Biochemist: The target is ribose 5-phosphate isomerase B from Alphaproteobacteria: MSIFIASDHAGFELKEYLQTQFNLLNLGTHNEESCDYPVFAKKLAIRLKNDDKGILICGTGIGMSIAANRFKNIRAALCFNEEMAKLARQHNDANILVLGARIISPETAKTCVEKFLSTDFEGGRHQRRLELIDI

The starting design is a 76-residue minibinder: SYMEDLQQDFRETVRRLKNTLKRLKKVQKAIRSGAHGGHSEEEMAELKEREGRLQRVARYARIRLANLQKALAALQ

Where does it sit?

Structural biologist: The structures and outcomes here all come from computation, not measurement. Two binder helices cover a target helix bearing Phe12, Glu13, Glu16, Tyr17, Gln19 and Thr20, along with loop residues from Leu24 to Glu33. On binder helix 1, Asp5, Arg16 and Arg23 form salt bridges with target Arg47, Glu16 and Glu33, respectively. Helix 2 lays Val57, Tyr60, Ile63 and Arg64 along the target helix.

Biochemist: With that as the baseline, what does the binder edit Val57Glu do?

Structural biologist: Predicted affinity falls sharply. Valine rests against target Phe12, whereas the glutamate design has no reliable placement on the target. A likely reason is that a carboxylate replaces a nonpolar contact close to the target's own acidic residues.

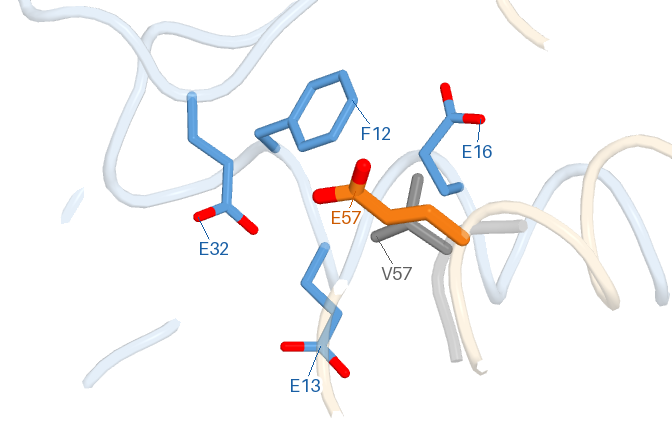
Val57Glu, with the old side chain in gray, the new one in orange, and target Phe12, Glu13, Glu16 and Glu32 in blue. In every panel, a dashed line is a polar contact in that particular model; the text goes by what most predictions agree on, which may be fewer bonds.

Biochemist: What about Arg64Gln?

Structural biologist: It is computed to be unfavorable. Arginine lies against target Gln19 and hydrogen-bonds to the Leu24 backbone. Glutamine bonds to the backbone of target Asn26 instead, and the binder shifts. Its Asp9 gains a salt bridge to target Arg47, but helix 1 gives up packing against target Leu25, His30 and Glu16.

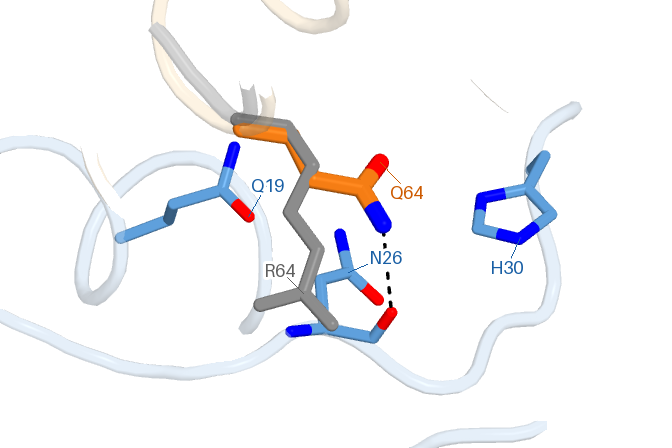
Arg64Gln near target Gln19, Asn26 and His30, with the old binder laid onto the new pose.

Biochemist: And Tyr60Trp?

Structural biologist: That design is expected to be a much weaker binder. Tyrosine sits against target Glu16, Tyr17 and Thr20, and with tryptophan no convincing complex emerges. The larger ring may not fit this stretch of helix. The starting design remains the baseline.

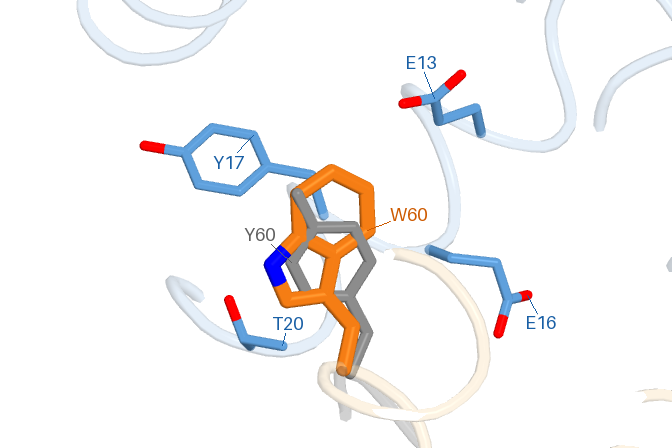
Tyr60Trp beside target Glu13, Glu16, Tyr17 and Thr20.

Biochemist: How does Leu54Arg, on helix 2, fare?

Structural biologist: Predicted affinity rises. Leucine only grazes target Glu32, while arginine lies against it and forms a salt bridge. Giving that acidic loop residue a positive partner seems to outweigh the lost packing between binder Arg23 and target Asn31. The edit joins the baseline.

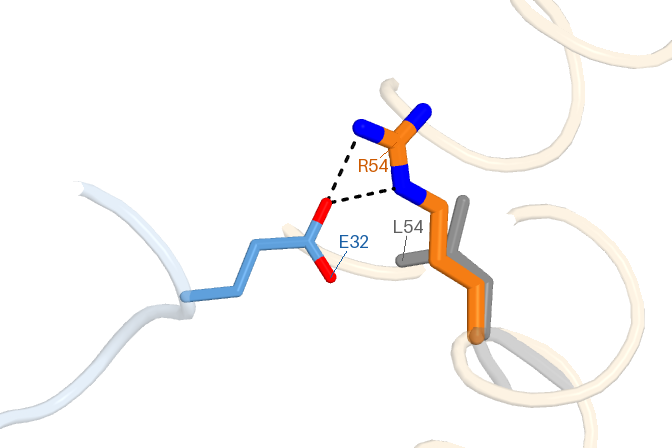
Leu54Arg with target Glu32.

Biochemist: What happens with Arg64Tyr?

Structural biologist: The modelled interaction gets weaker. Tyrosine keeps the packing against target Gln19 and the bond to the Leu24 backbone, but trades arginine's hydrogen bond to target Asn23 for one to Gln19. Binder Asp9 loses its own bond to Gln19, so the rigid ring may disturb the surrounding polar network. Arg64 stays.

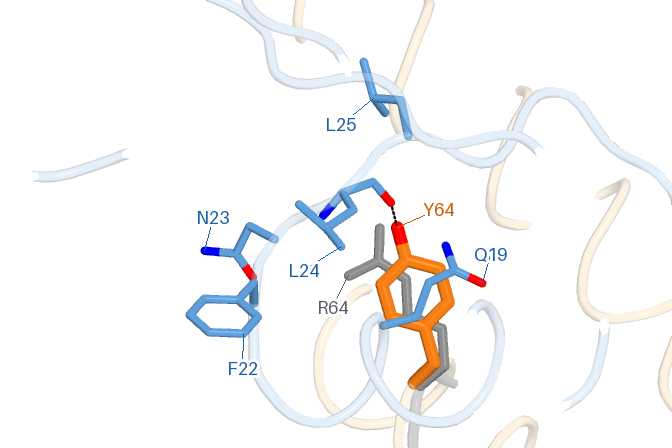
Arg64Tyr among target Gln19, Phe22, Asn23, Leu24 and Leu25.

Biochemist: What does Asp5Glu do?

Structural biologist: It is predicted to be deleterious. Either acid touches target Leu25 and pairs with target Arg47, although binder Tyr2 loses its contact with Leu25. The extra methylene may make the same contacts with poorer geometry.

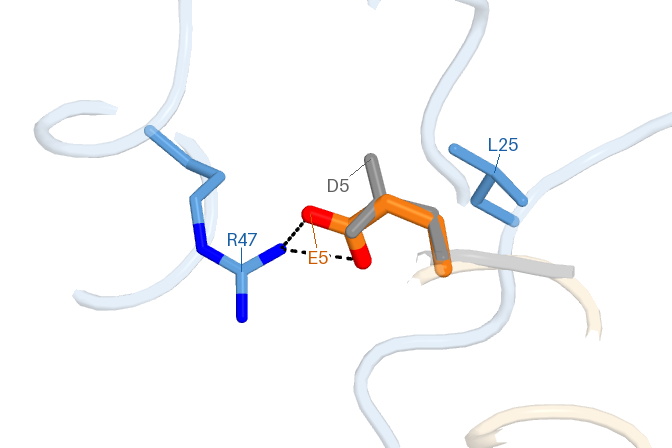
Asp5Glu with target Leu25 and Arg47.

Biochemist: And Ala71Asn, near the end of helix 2?

Structural biologist: Predicted affinity falls. Alanine has no consistent partner, and asparagine merely brushes target Asn23. The hydrogen bond from binder Asp9 to target Gln19 disappears, though the local contacts do not show why.

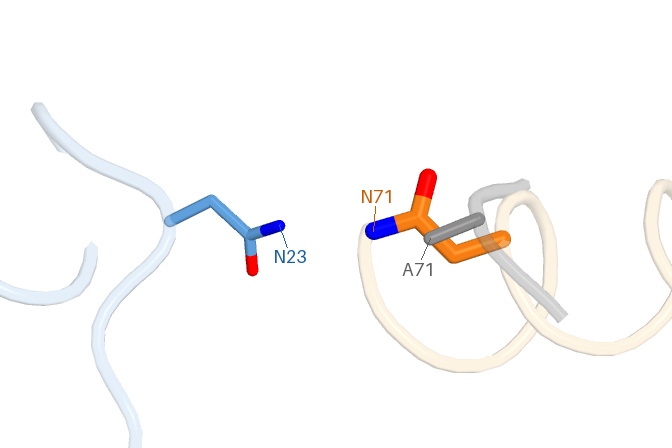
Ala71Asn near target Asn23.

Biochemist: How about Glu12Gln, on helix 1?

Structural biologist: This edit is computed to be favorable. Both side chains lie against target His30, and packing is lost between binder Tyr2 and target Leu25 and between binder Arg54 and target Glu32, so the contacts do not explain the gain. Removing a negative charge facing an acidic surface may help. The baseline now carries Leu54Arg+Glu12Gln.

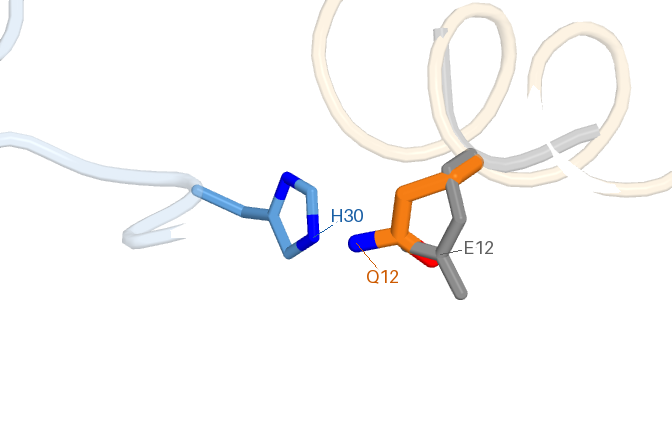
Glu12Gln beside target His30.

Biochemist: What does Val57Glu do on this baseline?

Structural biologist: The modelled interaction again gets far weaker. Valine here contacts target Phe12 and Glu13, and glutamate leaves the binder without a dependable position. The repeat supports the idea that this spot suits a nonpolar side chain better than an acid.

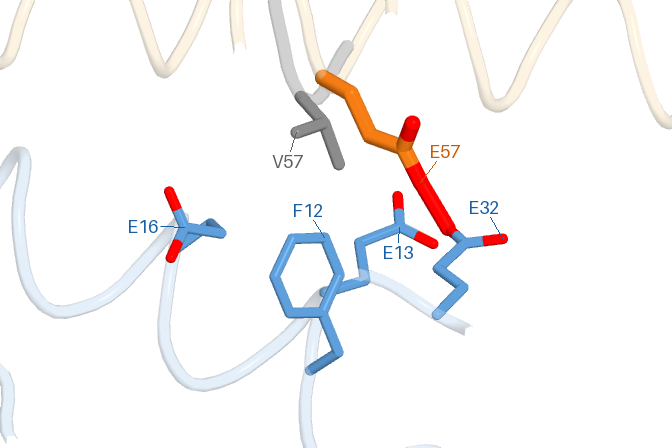
Val57Glu amid target Phe12, Glu13, Glu16 and Glu32.

Biochemist: And Asp5Glu in this setting?

Structural biologist: The design is once more expected to be a weaker binder. The contact with target Leu25 and the salt bridge to target Arg47 both persist, leaving no visible cause. Binder Tyr2 is already off Leu25 in this baseline, so losing that contact cannot explain both results.

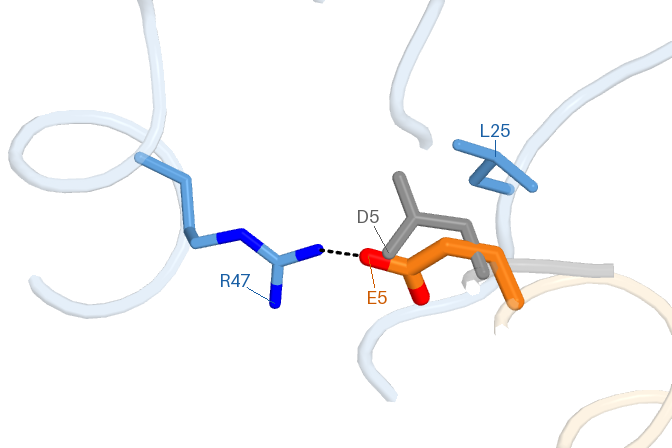
Asp5Glu next to target Leu25 and Arg47.

Biochemist: What comes of Ala61Lys, on helix 2?

Structural biologist: It is computed to be unfavorable. Alanine makes no lasting contact, while lysine forms a salt bridge with target Glu16. Helix 2 gains other contacts too, but on helix 1, Asp9 loses its bond to target Gln19, Gln12 leaves target His30, and Arg16 leaves target Phe12. The new charge pair appears to come at the other helix's expense.

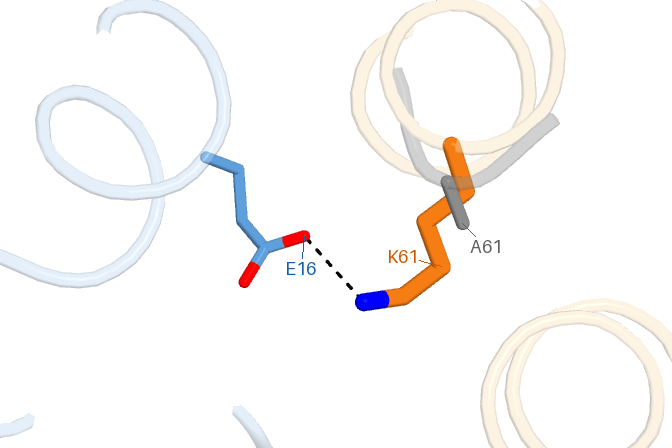
Ala61Lys with target Glu16.

Biochemist: How does Ala71Asn fare on this baseline?

Structural biologist: Here it is predicted to be neutral. Asparagine again just reaches target Asn23, where alanine has no regular contact, but this time no bond is lost elsewhere. Its effect seems to depend on the rest of the binder, and the baseline keeps alanine.

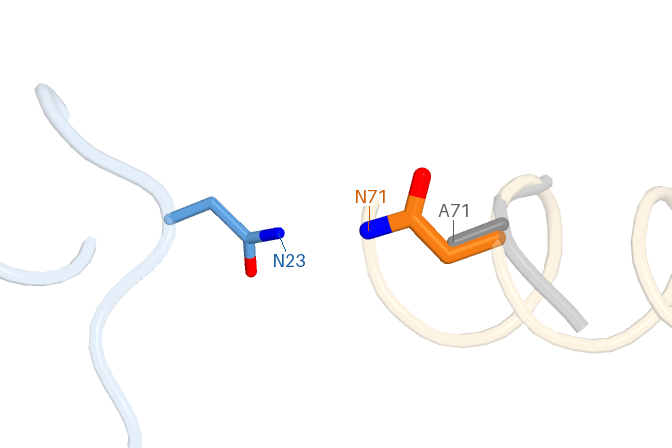
Ala71Asn alongside target Asn23.

Biochemist: What about Asn19Asp, on helix 1?

Structural biologist: The modelled interaction gets stronger. Asparagine has no stable partner, and aspartate only skims target Asn31. However, binder Arg23 regains its packing against Asn31, and binder Arg53 settles against target Glu13. The benefit may be indirect, with aspartate positioning Arg23 one helical turn away. This edit is carried forward.

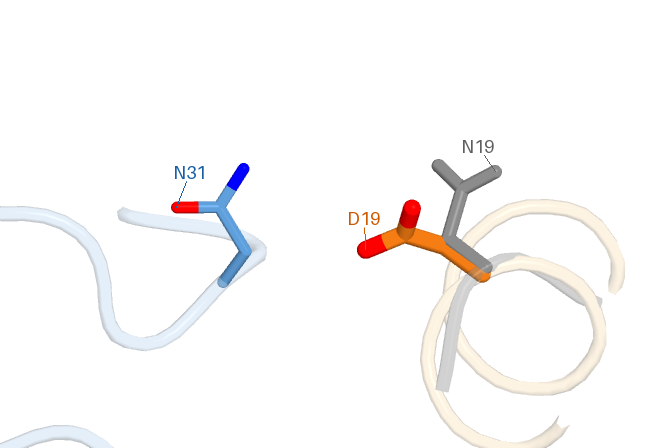
Asn19Asp near target Asn31.

Biochemist: And Asp19Tyr at that same position?

Structural biologist: Predicted affinity falls steeply. Tyrosine makes more direct contact than aspartate, resting on target Asn31 and hydrogen-bonding to target Glu33. But binder Arg23 loses its packing against both, and binder Asp9 loses a bond to the backbone of target Asn26. The ring probably crowds Arg23 out of place, and Asp19 stays.

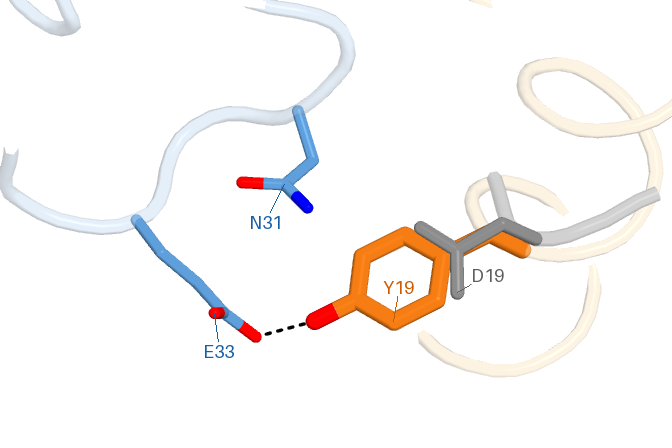
Asp19Tyr with target Asn31 and Glu33.

Biochemist: What does Arg64Asn do?

Structural biologist: Predicted affinity is about unchanged. Arginine's hydrogen bonds to target Asn23 and the Leu24 backbone give way to bonds with target Gln19 and the backbone of Glu16 and Thr20. Asparagine also nestles against Gln19 and Thr20. These contacts seem to compensate, suggesting that a positive charge is not essential here. The baseline retains arginine.

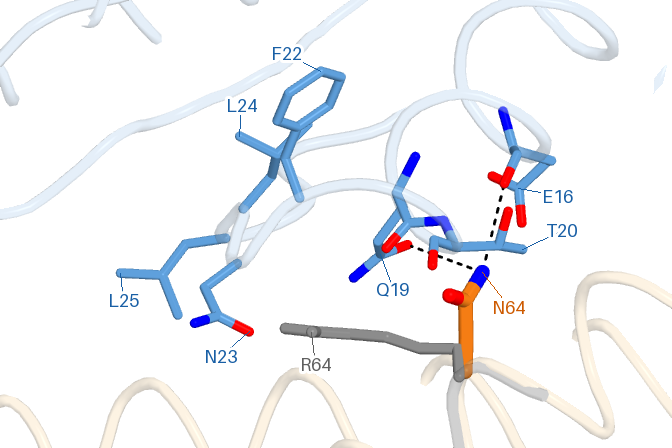
Arg64Asn among target residues including Glu16, Gln19, Thr20, Asn23 and Leu24.

Biochemist: And Arg64Phe?

Structural biologist: It is predicted to be strongly deleterious. Phenylalanine still touches target Gln19 but cannot replace arginine's hydrogen bonds, and binder Asp9 loses its bond to Gln19. Binder Arg23 and Arg53 lose packing as well. Hydrogen bonding at position 64 seems to matter, although glutamine and tyrosine suggest that the geometry must also fit.

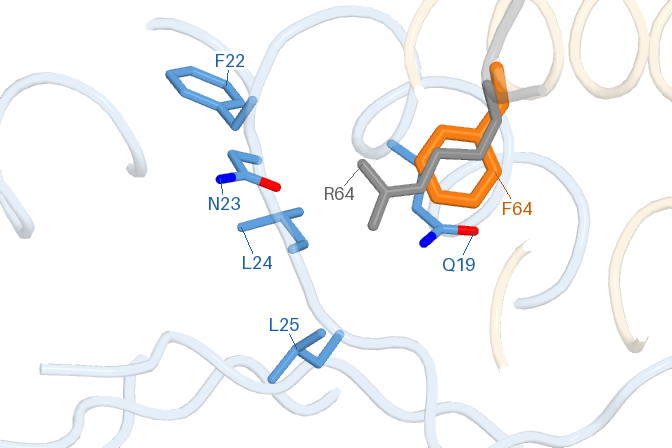
Arg64Phe beside target Gln19, Phe22, Asn23, Leu24 and Leu25.

Biochemist: How does Arg23Gln fare?

Structural biologist: That design is expected to be a far weaker binder. Arginine lies along target Asn31 and Glu33 and forms a salt bridge with the latter. Glutamine holds no lasting contact, presumably because it lacks both the reach and the charge. Binder Asp9 also loses its bond to the backbone of target Asn26.

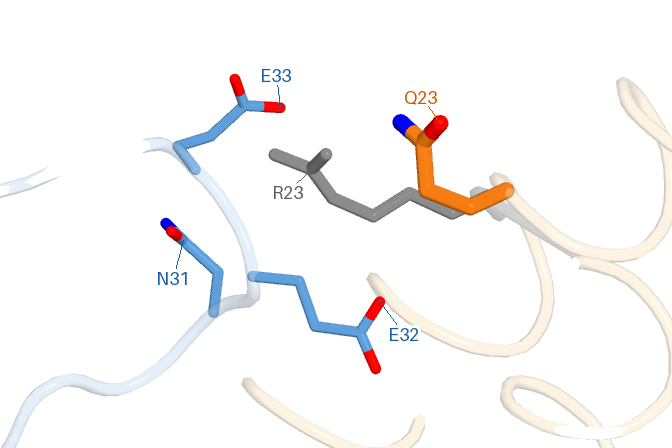
Arg23Gln near target Asn31, Glu32 and Glu33.

Biochemist: Which design is best overall?

Structural biologist: The one carrying Glu12Gln+Asn19Asp+Leu54Arg, which has a confidently modelled interface and is expected to be a much stronger binder than the start: SYMEDLQQDFRQTVRRLKDTLKRLKKVQKAIRSGAHGGHSEEEMAELKEREGRRQRVARYARIRLANLQKALAALQ

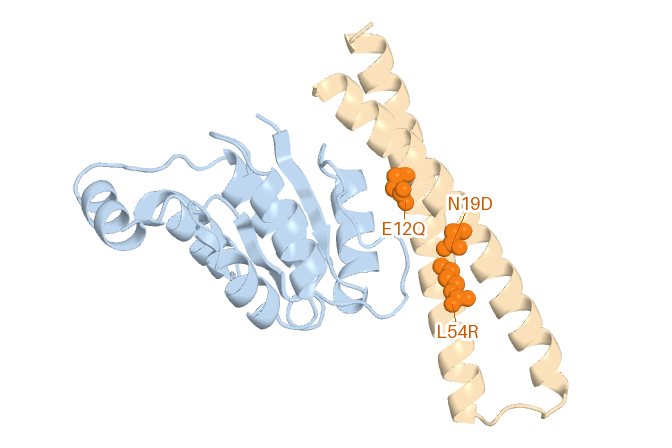
The whole final complex, with the target in pale blue, the binder in pale orange and the side chains that differ from the start as orange spheres.

Biochemist: So what does this target want from a binder?

Structural biologist: The predictions favor arginines facing the target's glutamates: Arg23 with Glu33, and Arg54 with Glu32. Binder Arg16, Arg53 and Arg56 also pair with target Glu16, Glu32 and Glu13, respectively, though no edit tests them. Against the target helix, the predictions favor a small nonpolar valine at binder position 57 and tyrosine at 60, with a well-fitted hydrogen-bonding side chain, arginine or asparagine, at 64. On helix 1 they favor the shorter acid at 5, neutral glutamine at 12 and aspartate at 19, while Asp9 bonds to target Gln19 and the Asn26 backbone.

They disfavor glutamate at 57, tryptophan at 60, glutamine or the aromatic rings tried at 64, and a shorter, uncharged side chain at 23. They also weigh against lysine at 61 and tyrosine at 19, where a new contact comes with the loss of existing ones.